# A minibinder against a DUF1311 protein: recognition around a phenylalanine

A phenylalanine projected from one helix of the target, a DUF1311 domain-containing protein from Hyphomicrobiales, with nonpolar neighbors around it and charged residues farther out.

Target sequence: MFKKAKRHIALVAMILIDGPAFAVEQCPVSDAATEKAGGYVEAVLAAVRNAPNCEHAVKILEACQFGDSKTNRLLEIVEGKCEPLFMPKASPAVKTAYKKAQARCDAIAVKNSGTMYQSFAAVCRAGKARDFARKYGQGRG

Starting binder, 87 residues: MISFFEFQDLYIKHPEESVKYRKEYLKKLLEKYKEEPNKYLIKLFQFLEFIYDNGNKEIYKLAKELILKNIKPEDKEPIENVIKYIE

Computed backbone of the complex, before any changes:
Amino acid sequence: MFKKAKRHIALVAMILIDGPAFAVEQCPVSDAATEKAGGYVEAVLAAVRNAPNCEHAVKILEACQFGDSKTNRLLEIVEGKCEPLFMPKASPAVKTAYKKAQARCDAIAVKNSGTMYQSFAAVCRAGKARDFARKYGQGRG
Amino acid sequence: MISFFEFQDLYIKHPEESVKYRKEYLKKLLEKYKEEPNKYLIKLFQFLEFIYDNGNKEIYKLAKELILKNIKPEDKEPIENVIKYIE
């Protein structure tokens, strides 16, 4: 067995093994959870409600979003977990910046017919809520 | 495994490392899009907007071209509407 063949095999295996670092995250809601909840939408809502914090709730929303206006139901829960981390201590400038970020997210759904744009806007807003919680929550002001 | 939001955070905090993650993330995202278009189309929108806001014009142009090459016909109008929204 030549060292060249061994190196080629190792390179292919290494590329395949590196997949987790660059894998696109999949929805963590199982088929069993879906059946128990009575449907996918209900199972995802339960998962977002039961998320332990803002960060986890955003990850679930991003991975499981519905591609239509029902994603706004997930957003409501996510904002309820993320906004309390920064809004009570936010300066007027931070509040204004947050409102502008939300309006930017919403603009595609204002300008275009179709519920997929509503889902995109909701995913965008969830990311902004997390970003502001990271930047302005607890001592980064 | 990293989410899109984790990718954004890495891109901002470690710009010198981001070139590798940007290219690899888009390739993986397109693979997933081909498997499950309805689930991953919106993630292509997020990626394209992020690169527009945080990359240079040449990087955005290349990302846009690669996405448009790999988009299914039924998703062409939605991606063009997103391009108009971000540009």

That phenylalanine, F120, met the binder's third and fifth helices, while the target's P20–C27 loop lay against the binder's N-terminus and second helix. All structures and effects described here came from computation, with nothing measured in the laboratory. Each candidate was made from, and compared with, the best design so far, called the parent.

## The central helix and the target loop

I42V, in the binder's third helix, was predicted to bind better and was kept. Valine preserved the isoleucine's contacts with target Q65, S119 and F120 and added M116, while binder F45 reached target Y117. The smaller branched side chain may have let the helix settle more snugly.

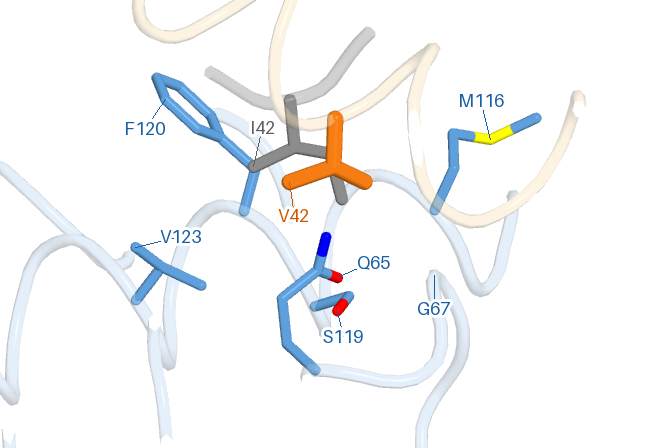
I42V, with the old side chain in gray, the new in orange, and target residues including Q65, M116 and F120 in blue. These views use one predicted model apiece and draw its polar contacts as dashes; only those that persist from model to model count as bonds in the text.

K28S scored above the parent and was carried forward. The second-helix lysine had only grazed target F22, whereas serine lay against A23 and V24 and hydrogen-bonded to the V24 backbone. A short polar group seemed well suited to the loop's exposed main chain.

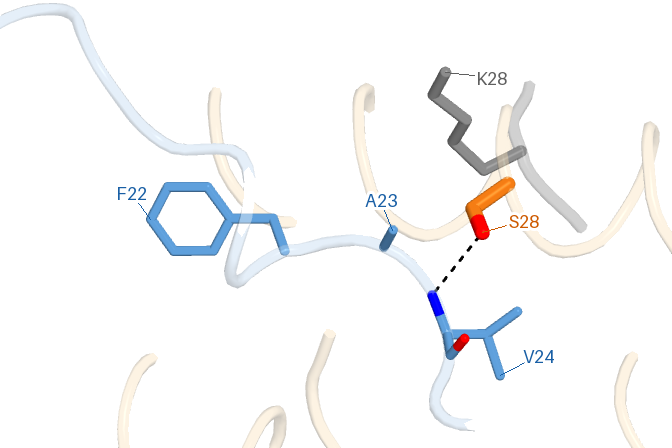
K28S beside target F22, A23 and V24.

N38E left the score essentially unchanged, so the parent stayed. Both side chains merely brushed target G67, and the added charge found no partner.

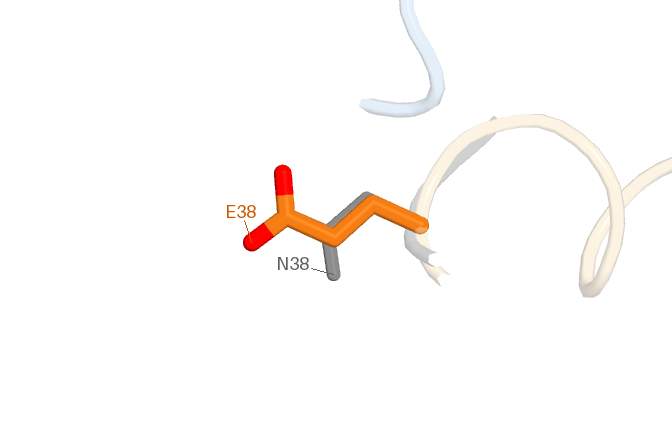
N38E, with no target residue near enough to be drawn.

K39N was predicted to bind far worse. Asparagine retained the backbone hydrogen bond to target Q65 but lost the lysine's bond to the A63 backbone and its contact with C64, probably for lack of reach. The salt bridge from binder K43 to target E62 also disappeared.

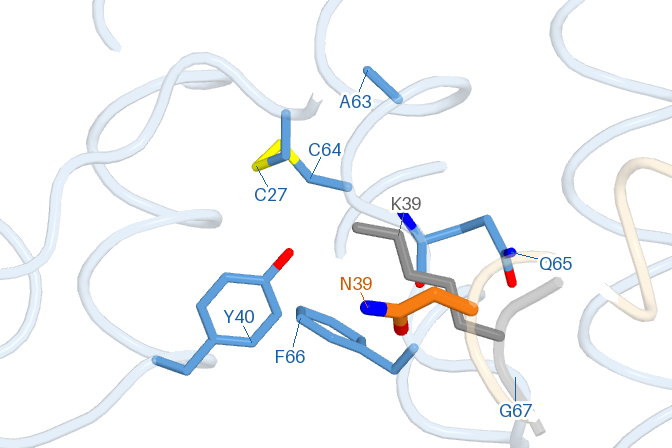
K39N near target A63, C64 and Q65.

## The N-terminus and the central patch

M1G+E49D scored above the parent and replaced it. Glycine gave up the methionine's backbone hydrogen bond to target P20 and only skimmed the loop. In the third helix, aspartate formed a salt bridge with target R104 and touched F120, both of which glutamate had by then scarcely reached. This candidate alone could not divide the credit.

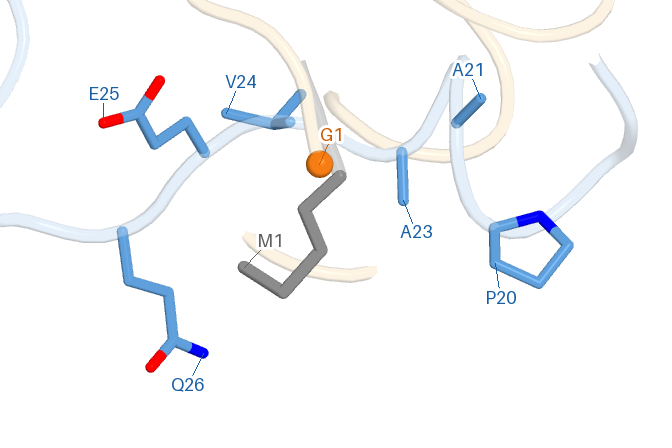
M1G alongside the target loop from P20 to Q26.

G1M, which restored methionine while keeping binder D49, fell far below the parent. Glycine's light loop contacts gave way to a complex that could not be modelled reliably. Glycine therefore mattered in this background, although the contacts did not explain why methionine had been tolerated earlier.

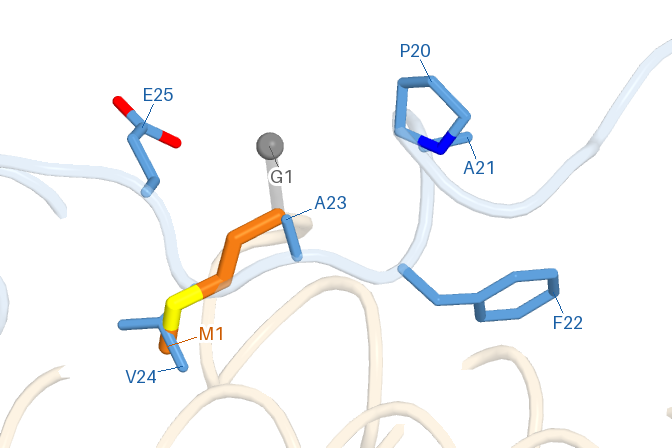
G1M laid onto the earlier design's pose, beside target P20 to E25.

With V42S, predicted binding was far worse. Serine hydrogen-bonded to target Q65 and still touched F120, but lost the valine's contacts with M116 and S119. A hydroxyl was apparently a poor substitute for nonpolar surface here.

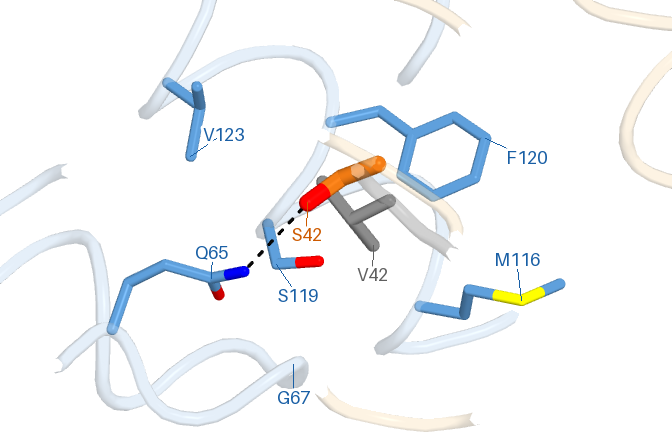
V42S among target Q65, M116, S119 and F120.

## The flanking helices and loop

N81H+Y85R, both in the fifth helix, scored far below the parent. Histidine held no stable contact where asparagine had hydrogen-bonded to target N112 and Y117. Arginine touched only N112, abandoning the tyrosine's hydrogen bonds to R104 and its fit against A107, I108 and F120. Either loss could have been responsible.

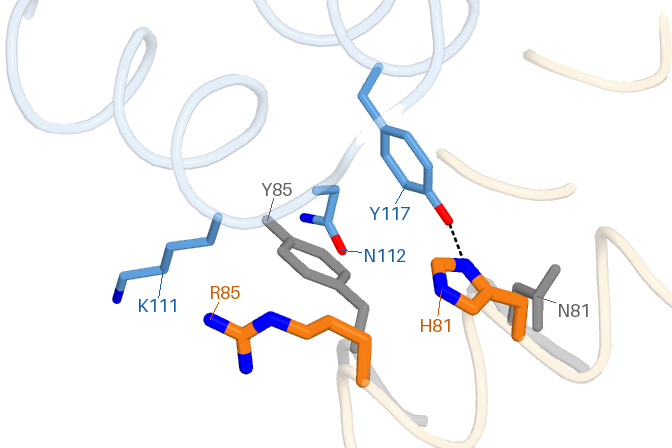
N81H+Y85R near target K111, N112 and Y117, with the old binder laid onto the new pose.

S3H+K43A was predicted to bind far worse, and the binder shifted position. Histidine touched target E25 but lacked the backbone hydrogen bond made there by serine. Alanine could supply neither the lysine's salt bridge to target E62 nor its bonds to the E62 and A63 backbone. The two effects were not separated.

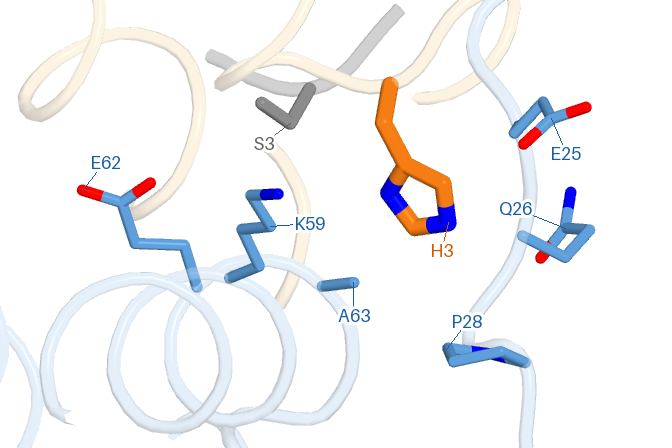
S3H near target E25, K59 and E62.

L29V scored level with the parent and was not kept. Both side chains rested against target V24 from the binder's second helix, so the trimming preserved the local contact.

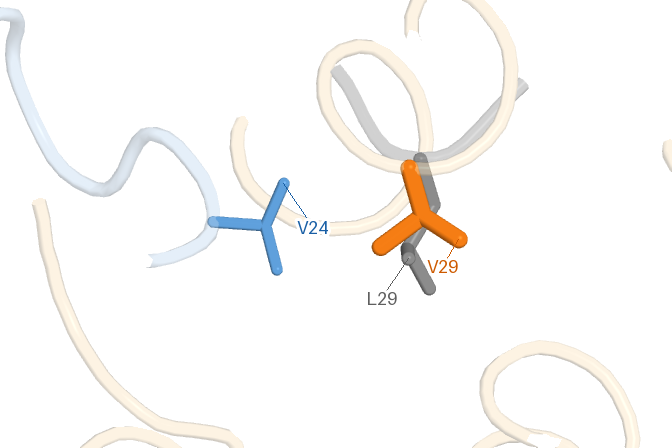
L29V beside target V24.

## The nonpolar surface around F120

D53S+V82F was predicted to bind better and became the parent. Neither residue at binder position 53 held a lasting target contact. At 82, valine had touched target I108, and phenylalanine reached F120 as well. Fuller coverage of this nonpolar patch was the likelier cause, though neither change was tested alone.

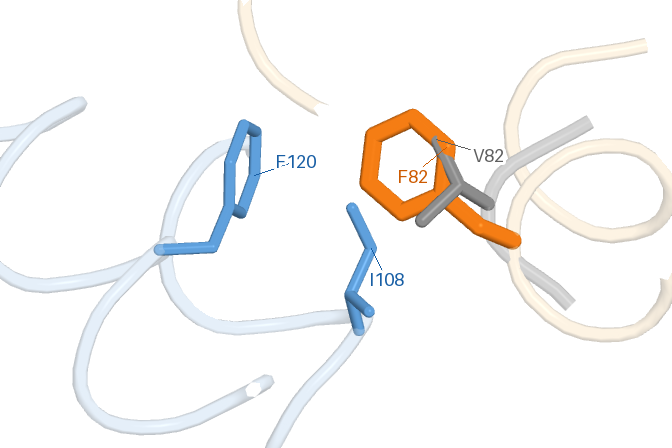
V82F with target I108 and F120.

E24D+F45E scored far below the parent, with a shifted pose. Aspartate still touched target F22, as glutamate had. At binder position 45, however, the ring had covered target M116, Y117 and F120, and glutamate kept only M116. Putting a charge on that nonpolar surface was plausibly the greater cost.

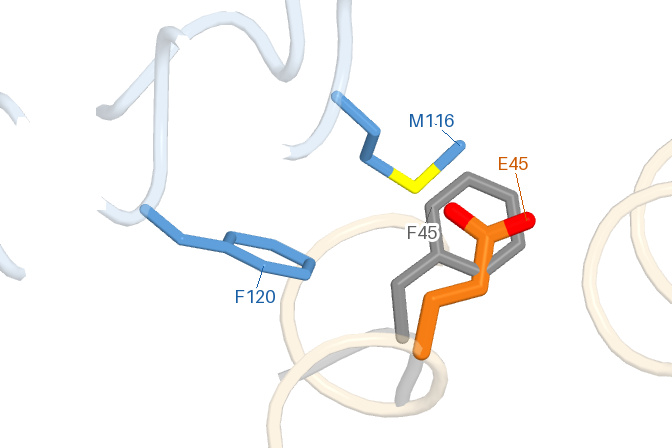
F45E near target M116 and F120, with the old binder laid onto the new pose.

For S28F+V42I, the prediction was far worse binding, again with the binder displaced. Phenylalanine touched target F22 and A23 but forfeited the serine's hydrogen bond to V24. Isoleucine met F120 and V123 while losing the valine's contacts with Q65, G67, M116 and S119. Both added bulk where smaller residues had earlier helped, so crowding was a reasonable inference.

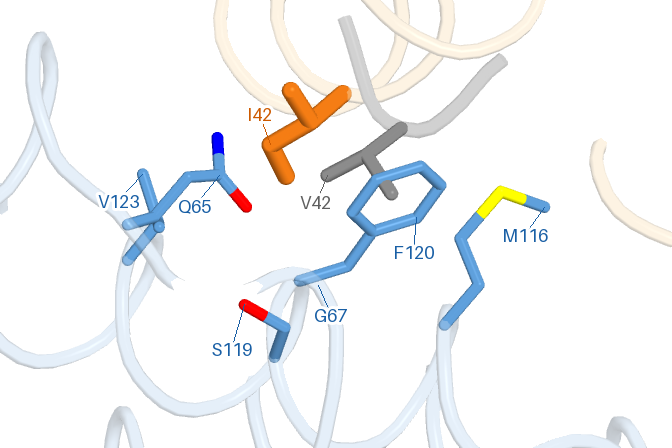
V42I among target Q65, M116, S119, F120 and V123.

## Along the target loop

L29V, now on the parent carrying S53 and F82, scored above it and was retained. Valine again touched target V24, as leucine had, but this time binder Y40 and K43 joined it there, and binder E24 hydrogen-bonded to the target F22 backbone. The benefit seemed indirect and dependent on the background.

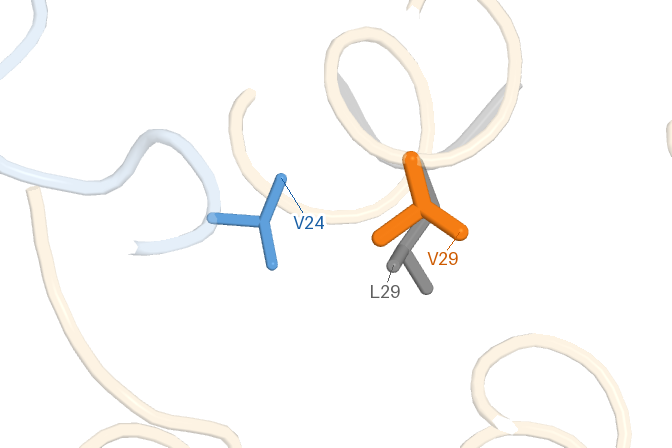
L29V next to target V24.

G1L was predicted to bind far worse. Like glycine, leucine made only glancing contact with the loop, and binder E24 lost its hold on target P20, A21 and F22. Together with G1M, this suggested that a large terminal side chain disturbed the loop's fit in these later parents.

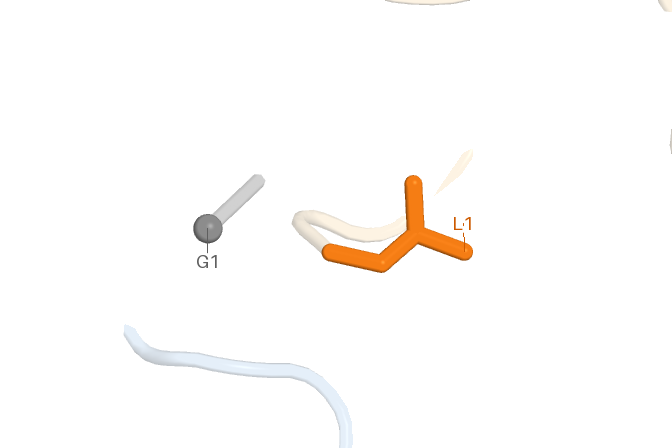
G1L with the old binder laid onto the new pose, and no target residue near enough to be drawn.

## The charged and aromatic rim

K43L landed far below the parent. Leucine touched target V24 and E62, but could not make the lysine's salt bridge or its hydrogen bond to the E62 backbone. As with the earlier alanine, the loss of the amino group offered a likely explanation.

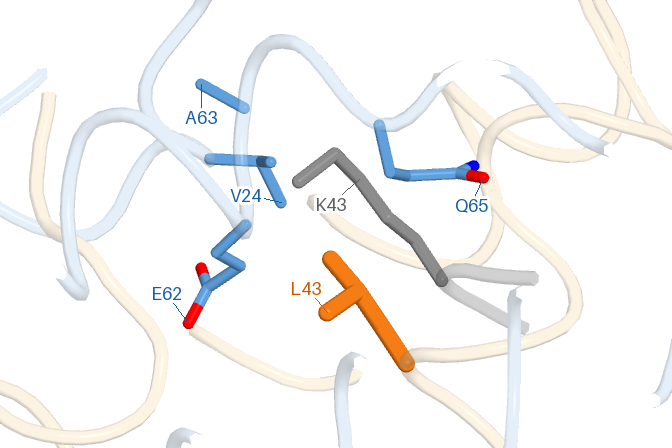
K43L near target V24, E62, A63 and Q65.

Y85I was predicted to bind worse. Isoleucine kept target I108 and touched K111, but lost A107, F120 and the hydrogen bond to the R104 backbone. Tyrosine probably suited this spot because it combined a broad ring with a hydroxyl at the tip.

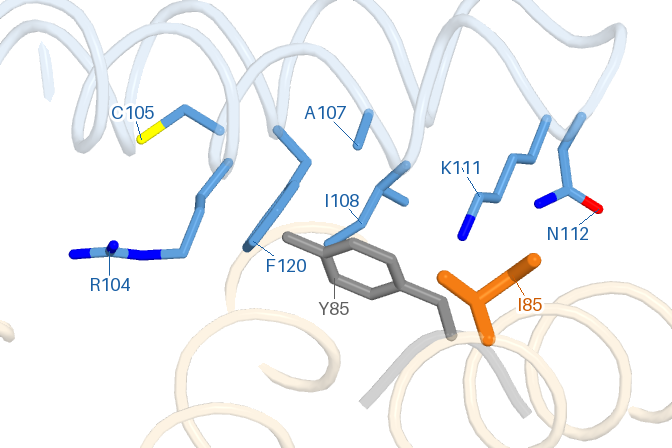
Y85I near target R104, A107, I108, K111 and F120.

F5E+K20I scored about the same as the parent and was not adopted. In the first helix, glutamate traded the ring's contacts with target V58, E62 and G127 for salt bridges to R130 and R134. It also sat near the like-charged target E55, and binder D9 lost its own bridges to those arginines. Isoleucine made firmer contact with target F22 than lysine had. Gains and losses may have cancelled.

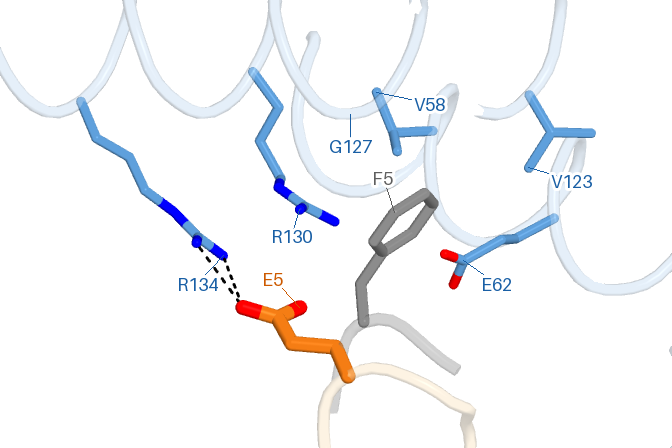
F5E near target V58, E62, R130 and R134.

## The assembled interface

The best design carried M1G+K28S+L29V+V42+E49D+D53S+V82F, with V42 replacing the original isoleucine. It was predicted to bind far better than the starting binder, and its interface was modelled with confidence.

Final sequence: GISFFEFQDLYIKHPEESVKYRKEYLKSVLEKYKEEPNKYLVKLFQFLDFIYSNGNKEIYKLAKELILKNIKPEDKEPIENFIKYIE

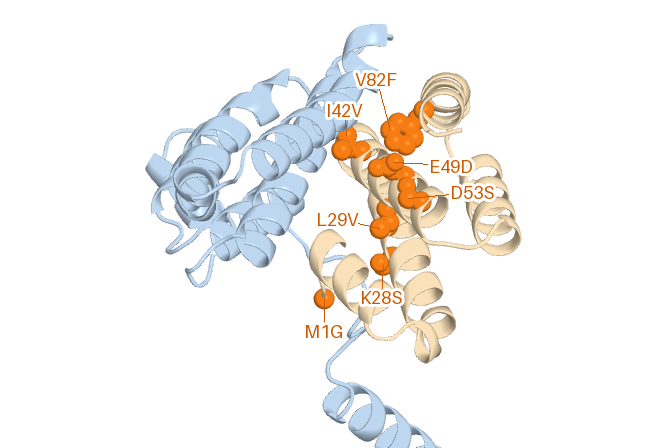
The final complex, with the target pale blue, the binder pale orange, and side chains differing from the start as orange spheres.

The predictions favored nonpolar cover over target F120 and its neighbors I108, M116 and Y117. The binder supplied it through a compact valine at 42, phenylalanines at 45 and 82, and a tyrosine at 85 that also bonded to the target R104 backbone. Around that center, they favored lysines at binder 39 and 43 for the target's E62–Q65 stretch, and designs with aspartate at 49 facing target R104. Along the target loop, small binder residues fared best: glycine at 1, serine at 28 and, in the later background, valine at 29.

Binder position 38 tolerated a new charge, as did position 5 in a paired change. The features to avoid, according to the predictions, were polar replacements at 42 or 45, extra bulk at 1, 28 or 42, and loss of either lysine or of the tyrosine at 85.